A binder for this site has to cover exposed hydrophobic side chains on neighbouring helices while accommodating the serines and glutamates among them and the polar edge of nearby strands. The target is a Phage-Barnase-EndoU-ColicinE5/D-RelE like nuclease 2 domain-containing protein from Candidatus Roizmanbacteria, possibly just one domain of it, and the binder is a nanobody. All structures and binding effects here are computed, not measured.

Target sequence: MSHQTFKSRSDVPIRLTSERLAHILENHQEMMSYVFELEVIIRDPDYIIEGKQQERISLREYKNYYLVVIYKEDQNTKDGFIITAFKTTNIQYYSRKNILWKKI

Starting nanobody: EVQLVESGGGVVQPGGSLRLSCVASRIDVSTSLMAWYRQTPGNQRDWLATILWDGSTFYADSVKGRFTVSRDNAKNTVYLQMNSLRPEDTALYYCRDGRDGYWGQGTLVTVSS

The two are predicted to dock like this:
Amino acid sequence: MSHQTFKSRSDVPIRLTSERLAHILENHQEMMSYVFELEVIIRDPDYIIEGKQQERISLREYKNYYLVVIYKEDQNTKDGFIITAFKTTNIQYYSRKNILWKKI
Amino acid sequence: EVQLVESGGGVVQPGGSLRLSCVASRIDVSTSLMAWYRQTPGNQRDWLATILWDGSTFYADSVKGRFTVSRDNAKNTVYLQMNSLRPEDTALYYCRDGRDGYWGQGTLVTVSS
């Protein structure tokens, strides 16, 4: 199955298949305008917060919204994958989460 | 260094058609996510259409049914077929690659009588 990979901040390749991207776009149609931002959200987020079940949530902050990518990675196997992505205006909800990493 | 060159713009009457081309070098369009955007003066670039590396296509509601994105892997070229053009389609049209986010210089489409 064809896919692209994006390196995380931990230098782990994070896989995105065309099937997964199609599911993301079907469920989060607003992301059609931001498909090119997925790579930068993974590589150069504004911060990363802890998600459920060892998920990582990378965010880039814009004037009045976040672009969010939820993914998993494994440093030992050097493998990871994108679970979902979306745009949100609920900035306060995410600002209260446990921050794993923040850009200075 | 990646280069994207858009062409095929021009002046057409409402209801007309145009086919835009985006010739890429130093990237392989068959393994890249490629997209078309347009921009009017004073506004941000609006997304229009995307073609994935598996050939799947997605369209903005404003152009769905009128525009078709496609590619020719042998020519390393992505196309935008624009039908039933309206004055509101007047804009500078850009293609973009997904891997590194490069833009072309744009090709101007004017729809007027």

Residues are numbered sequentially along each chain, not by an antibody scheme. Every mutation is in the binder, and each mutant is built from and compared with the best design so far, called the reference. At first this is the starting nanobody.

Problem. Which way does predicted affinity move on changing phenylalanine 58 to isoleucine?

Solution. Downward. In the reference, this CDR2 ring lies against the target's Ala22, Leu25 and Met32. The mutant has no reliable pose, so its contacts are unknown, but a shorter, branched side chain may cover this hydrophobic patch less well.

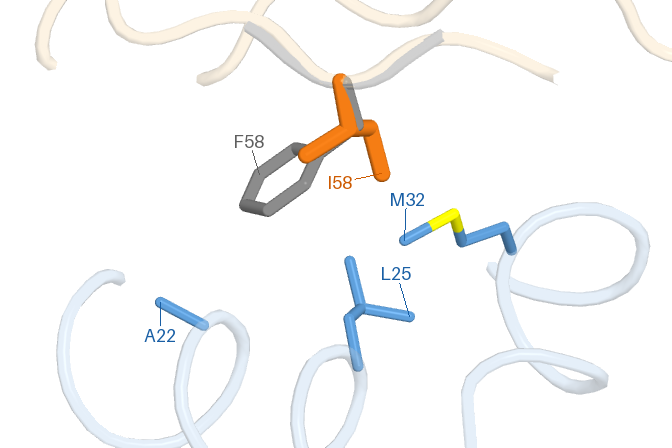
Phenylalanine 58 to isoleucine, overlaid on the reference pose by target Ala22, Leu25 and Met32, with the old side chain gray, the new one orange and the target blue. Here and below, any dashes link polar atoms that lie close in one sampled model; the text follows the consensus of the predictions, so the two can differ.

Problem. Is the binder predicted to bind better after changing leucine 33 to serine?

Solution. No, worse. Leu33 in CDR1 packs against the target's Val35 and Phe36, and with serine the complex cannot be modelled confidently. A small hydroxyl side chain is probably a poor partner for these nonpolar groups.

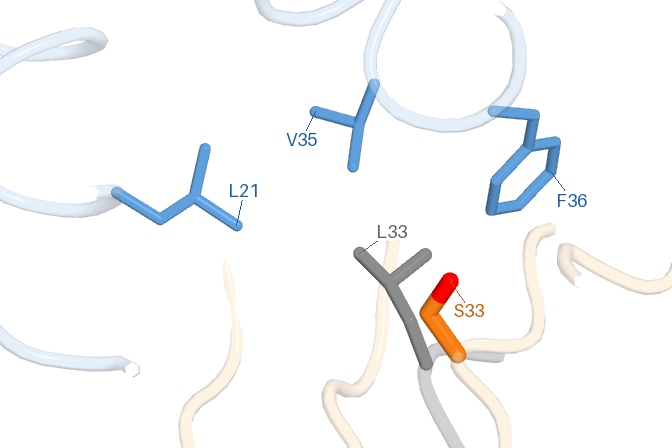
Leucine 33 to serine, with target Leu21, Val35 and Phe36.

Problem. Is predicted complex formation favoured or disfavoured by leucine 52 to alanine with arginine 96 to isoleucine?

Solution. Disfavoured. Leu52 in CDR2 rests on the target's Ser18 and Leu21, while Arg96 in CDR3 lies against target Phe36 and forms a salt bridge with Glu37. No dependable pose emerges. Alanine removes bulk and isoleucine removes the charge, and either could be responsible.

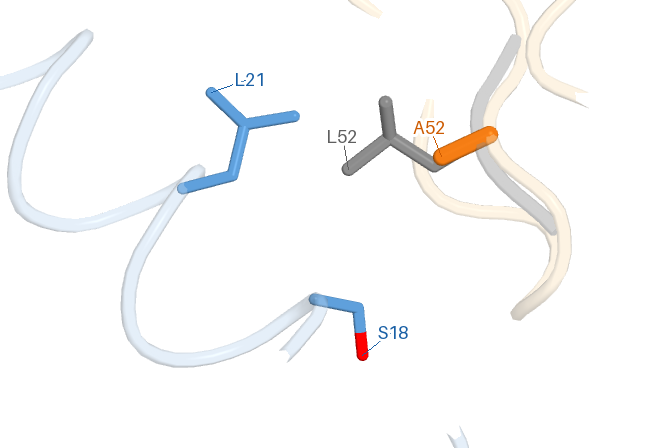
Leucine 52 to alanine, overlaid on the reference pose by target Ser18 and Leu21.

Problem. What is the expected binding consequence of alanine 35 to tyrosine with tryptophan 53 to glutamine?

Solution. Reduced binding. Ala35 in CDR1 sits against the target's Phe36, and Trp53 in CDR2 spreads over target Ser2, His3, Gln4 and Ser18. The mutant's placement is uncertain. Tyrosine might crowd a space that suits a methyl group, or glutamine might offer too little surface.

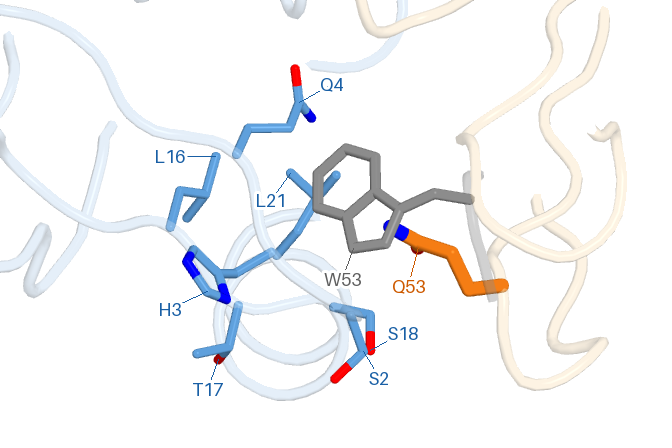
Tryptophan 53 to glutamine, among target residues including Ser2, His3, Gln4 and Ser18.

Problem. What happens to modelled binding when the binder carries aspartate 54 to serine and phenylalanine 58 to isoleucine?

Solution. It probably deteriorates. Asp54 in CDR2 touches and hydrogen-bonds to the target's Ser18, and Phe58 covers the patch around target Leu25. The mutant yields no trustworthy pose. Since Ile58 is unfavourable alone, this says little about Ser54.

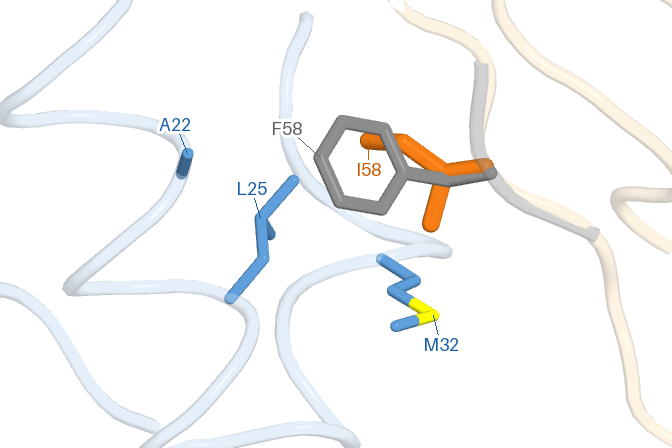
Phenylalanine 58 to isoleucine, superimposed on the reference pose near target Ala22, Leu25 and Met32.

Problem. In which direction does computed affinity go with serine 32 to threonine and leucine 52 to arginine?

Solution. Downward. Ser32 in CDR1 only grazes the target's Gln4, whereas Leu52 packs against target Ser18 and Leu21. The new contacts cannot be read reliably. Placing a long, charged side chain beside a leucine is the likelier difficulty, though neither mutation is isolated.

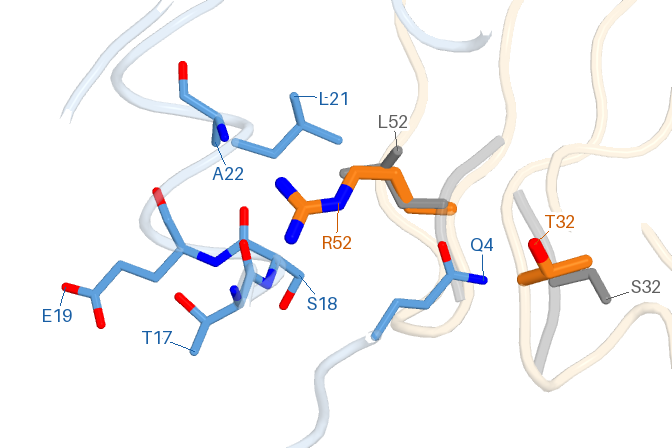
Leucine 52 to arginine and serine 32 to threonine, overlaid on the reference pose near target Gln4, Ser18 and Leu21.

Problem. Do tyrosine 59 to asparagine and arginine 96 to lysine give better predicted binding?

Solution. No, worse, and the docking is uncertain. Tyr59 in CDR2 hardly reaches the target's Met32. Lysine keeps the charge of Arg96 but lacks its flat guanidinium group, which may matter for meeting target Phe36 and Glu37 together. Asn59 could also contribute.

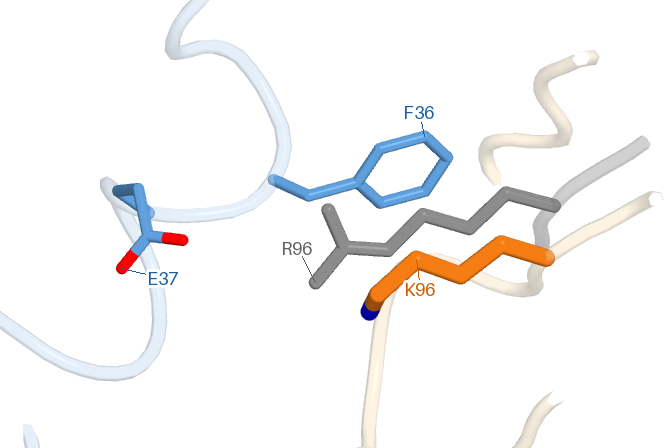
Arginine 96 to lysine, with target Phe36 and Glu37.

Problem. Does phenylalanine 58 to methionine favour or disfavour the modelled complex?

Solution. It disfavours it, leaving no convincing pose. Methionine is hydrophobic and flexible, yet like isoleucine it falls short of phenylalanine. The target's Ala22, Leu25 and Met32 seem to prefer a broad, rigid ring.

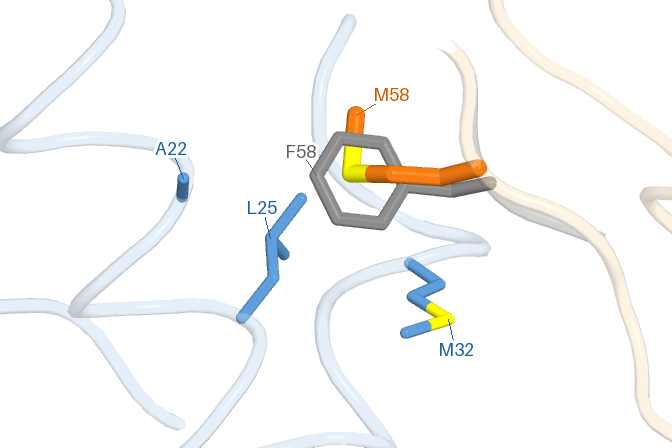
Phenylalanine 58 to methionine, with target Ala22, Leu25 and Met32.

Problem. How would you summarise the predicted effect of threonine 31 to serine with arginine 99 to tyrosine?

Solution. Reduced binding. Thr31 in CDR1 just brushes the target's Gln4, and Arg99 in CDR3 just brushes target Glu39. The mutant cannot be placed with confidence. Losing a positive charge near a glutamate might matter, but such slight contacts do not explain the result.

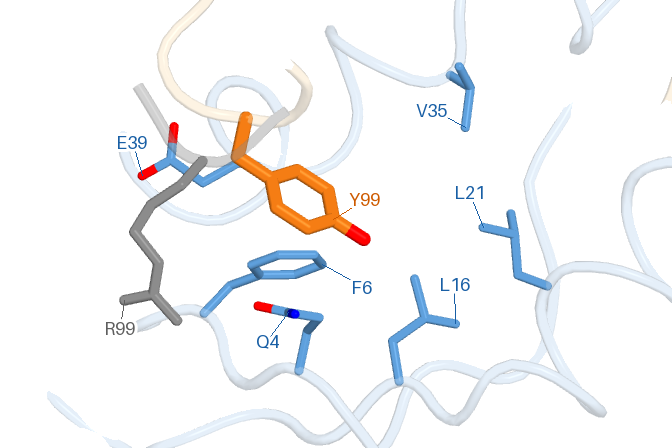
Arginine 99 to tyrosine, among target residues including Gln4, Phe6 and Glu39.

Problem. What becomes of predicted binding with leucine 33 to valine and aspartate 54 to serine?

Solution. It probably deteriorates, and no firm pose is found. Valine is shorter than leucine and may not reach the target's Val35 and Phe36 as well. Serine can hydrogen-bond, but may not replace the carboxylate of Asp54 at target Ser18. The two effects cannot be separated.

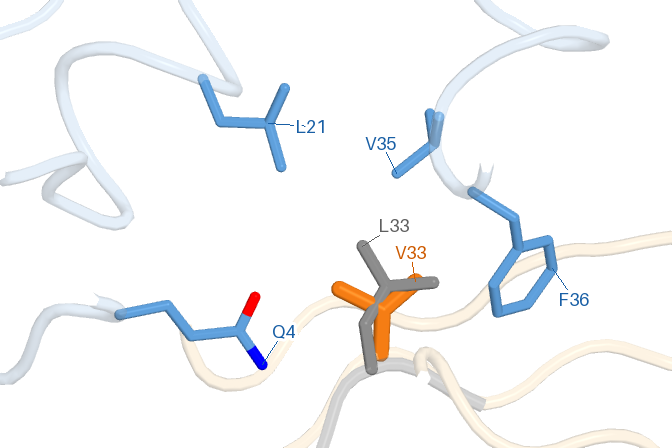
Leucine 33 to valine, with target Gln4, Leu21, Val35 and Phe36.

Problem. Which way does modelled affinity shift with leucine 33 to threonine and arginine 99 to glutamate?

Solution. Downward, with the binding geometry unresolved. Threonine puts a short, polar group where leucine meets the target's Val35 and Phe36. Glutamate reverses the charge at a position near target Glu39. Weaker packing and repulsion are both plausible causes.

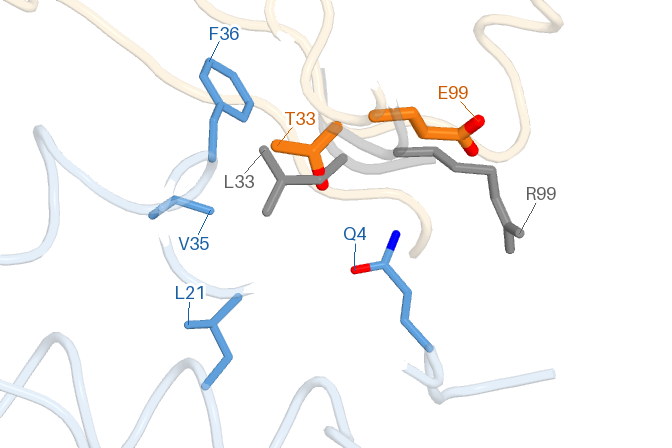
Leucine 33 to threonine and arginine 99 to glutamate, near target Gln4, Leu21, Val35 and Phe36.

Problem. Is the target expected to be bound better with aspartate 54 to threonine and arginine 99 to lysine?

Solution. No, worse, and the model settles on no credible pose. Lysine conserves the charge at a position that scarcely contacts target Glu39. Threonine removes the carboxylate that hydrogen-bonds to target Ser18, making it the stronger suspect, although it is not tested alone.

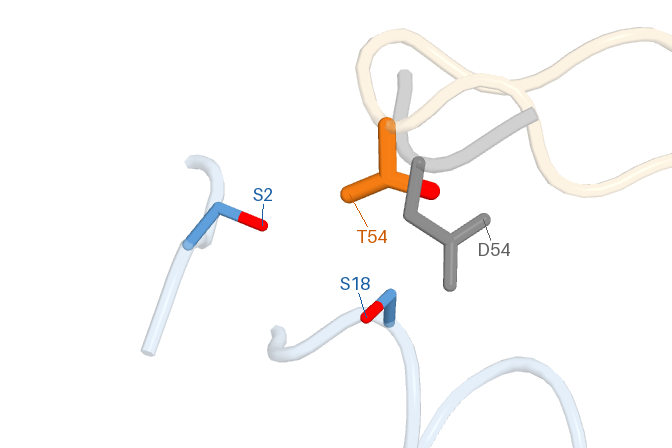
Aspartate 54 to threonine, with target Ser2 and Ser18.

Problem. Is the computed complex favoured or disfavoured by leucine 52 to isoleucine with phenylalanine 58 to leucine?

Solution. Disfavoured. Both positions stay hydrophobic, yet the pose becomes unreliable. Isoleucine moves the branch point of the side chain facing the target's Ser18 and Leu21, and leucine replaces the ring over target Ala22, Leu25 and Met32. Shape apparently matters at one or both positions.

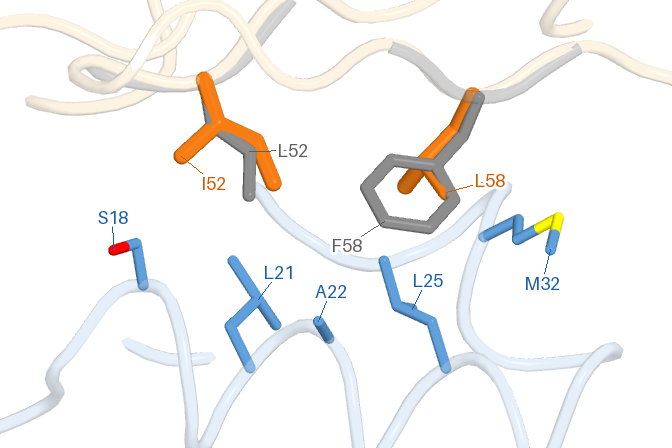
Phenylalanine 58 to leucine and leucine 52 to isoleucine, overlaid on the reference pose by target Ser18, Leu21, Ala22, Leu25 and Met32.

Problem. What binding consequence is predicted for leucine 33 to tyrosine with arginine 96 to phenylalanine?

Solution. Reduced binding, without a well-defined complex. Both original residues contact the target's Phe36. Two new rings might crowd it rather than stack against it, and phenylalanine cannot form the salt bridge with target Glu37.

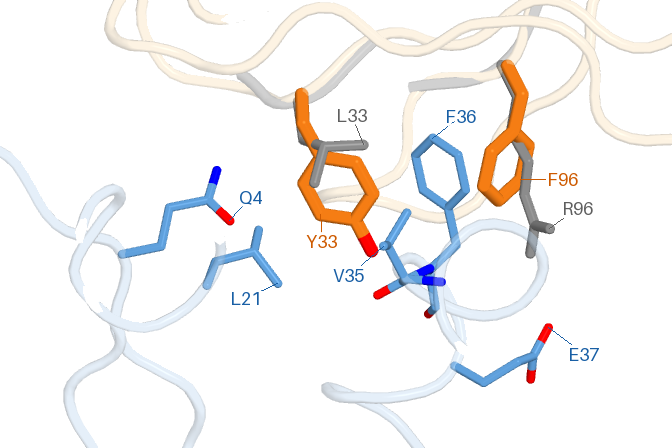
Leucine 33 to tyrosine and arginine 96 to phenylalanine, overlaid on the reference pose near target Val35, Phe36 and Glu37.

Problem. What happens to computed binding when the only mutation is leucine 52 to phenylalanine?

Solution. It probably deteriorates, and the mutant's position is in doubt. The space beside the target's Ser18 and Leu21 may fit leucine too closely to admit a ring. Poor fit would also be consistent with the mutants carrying alanine, arginine or isoleucine here.

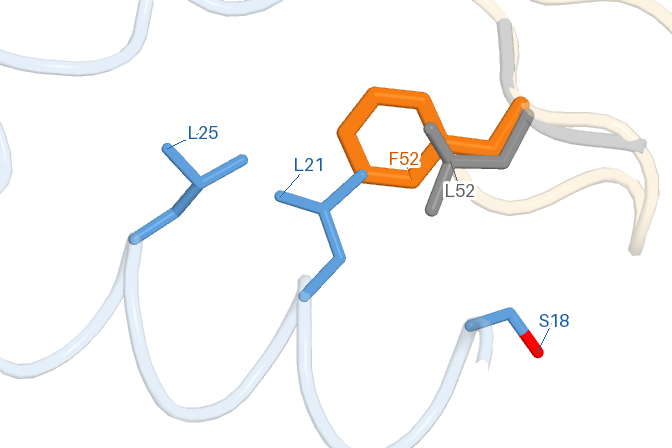
Leucine 52 to phenylalanine, with target Ser18, Leu21 and Leu25.

Problem. Where does predicted affinity go on changing methionine 34 to serine?

Solution. Upward, by a large margin. Met34 in CDR1 only skims the target's Phe36, and serine makes no persistent target contact. Elsewhere, binder Trp53 gains packing against target Leu21, while binder Asp100 comes near the like-charged target Glu39. These contacts do not readily explain so large a gain. This position usually faces a nanobody's core, so a smaller residue may let the loops settle differently. Ser34 is carried forward in the new reference.

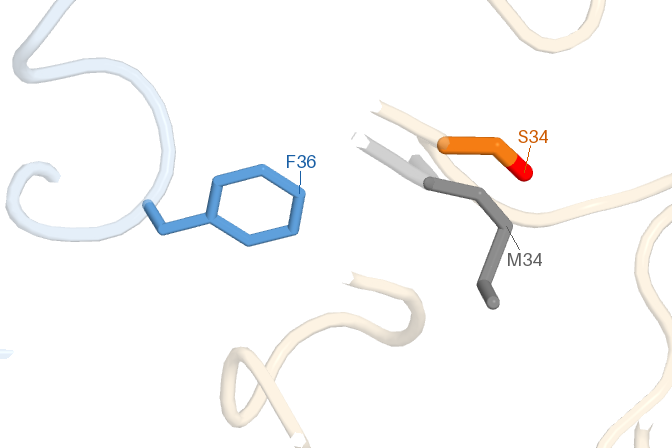
Methionine 34 to serine, with target Phe36.

Problem. Does the binder bind better in the model with leucine 33 to alanine and phenylalanine 58 to leucine?

Solution. No, far worse than the Ser34 reference, and no pose is secure. Alanine offers the target's Val35 and Phe36 only a methyl group, and leucine offers target Ala22, Leu25 and Met32 no ring. Both hydrophobic patches probably lose cover, in unknown proportions.

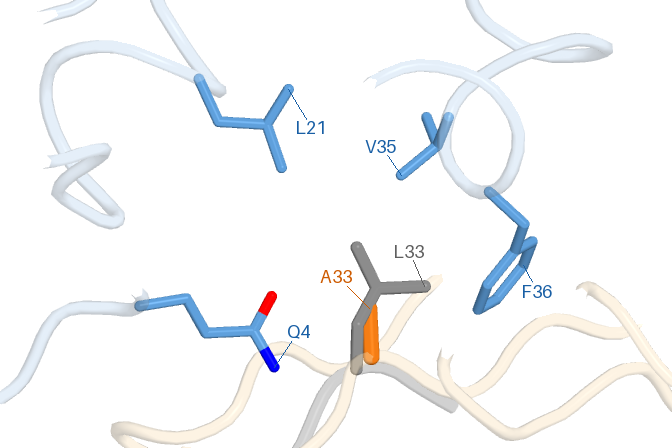
Leucine 33 to alanine, with target Gln4, Leu21, Val35 and Phe36.

Problem. Is predicted complex formation helped or hindered by leucine 33 to methionine with arginine 99 to lysine?

Solution. Helped. Met33 keeps leucine's packing against the target's Val35 and Phe36, perhaps adapting better because it is long and unbranched. In this reference Arg99 hydrogen-bonds to the backbone of target Thr5, and lysine retains that bond while adding packing against target Phe6. Neither mutation can take sole credit, and Lys99 also appears in the unfavourable mutant with Thr54, so context matters. Both mutations join the reference.

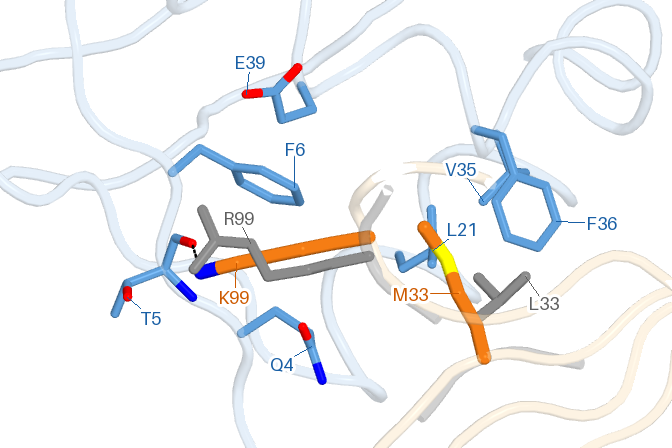
Arginine 99 to lysine and leucine 33 to methionine, near target Thr5, Phe6, Val35 and Phe36.

Problem. What is the modelled binding consequence of serine 32 to threonine with serine 56 to isoleucine?

Solution. Enhanced binding. Thr32, like serine, makes only glancing contact with the target's Gln4. Ser56 in CDR2 has no lasting target contact, but isoleucine packs against target Ser18. Binder Leu52 regains packing on that serine, while binder Asp54 loses its own. The added nonpolar surface of Ile56 is a plausible cause, though the pair is not separated. Both mutations are kept.

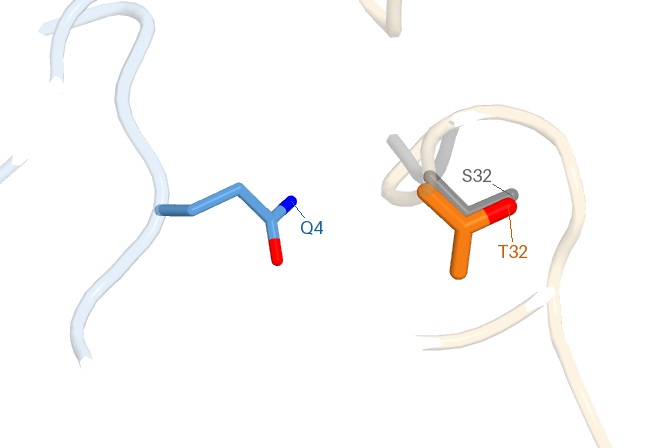
Serine 32 to threonine, with target Gln4.

This mutant is the best design overall, combining Thr32, Met33, Ser34, Ile56 and Lys99. It is predicted to bind far better than the starting nanobody, and its modelled interface is moderately confident.

Final nanobody: EVQLVESGGGVVQPGGSLRLSCVASRIDVSTTMSAWYRQTPGNQRDWLATILWDGITFYADSVKGRFTVSRDNAKNTVYLQMNSLRPEDTALYYCRDGKDGYWGQGTLVTVSS

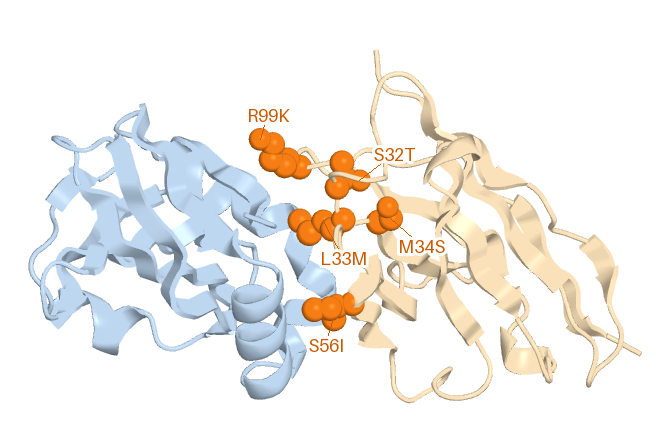
The whole final complex, with the target pale blue, the binder pale orange and side chains that differ from the start as orange spheres.

The predictions favour well-fitted hydrophobic cover for the target's helices. They prefer aromatic Phe58 over target Ala22, Leu25 and Met32, Leu52 against target Ser18 and Leu21, and methionine or leucine at binder position 33 against target Val35 and Phe36. Binder Ala35 also meets Phe36, Ile56 adds cover at Ser18, and Trp53 spans target His3, Gln4, Thr17, Ser18 and Leu21. In the framework, which is never varied, Trp47 packs against target Met32 and Ser33, and Tyr37 hydrogen-bonds to the backbone of that serine.

Around this packing, the models favour Asp54 hydrogen-bonding to target Ser18, Arg96 engaging target Phe36 and Glu37, and Lys99 reaching target Phe6 and the backbone of Thr5, though these preferences come from paired mutations. Serine in place of methionine at binder position 34 gives the largest predicted gain, apparently indirectly. Binder Asp100 remains close to target Glu39, a possible repulsion left untested.

The predictions argue against giving up the ring at binder position 58, enlarging Leu52 to phenylalanine, or putting serine at 33. Less directly, they discourage other short or aromatic residues at 33, other replacements of Leu52, and replacing Asp54 or Arg96.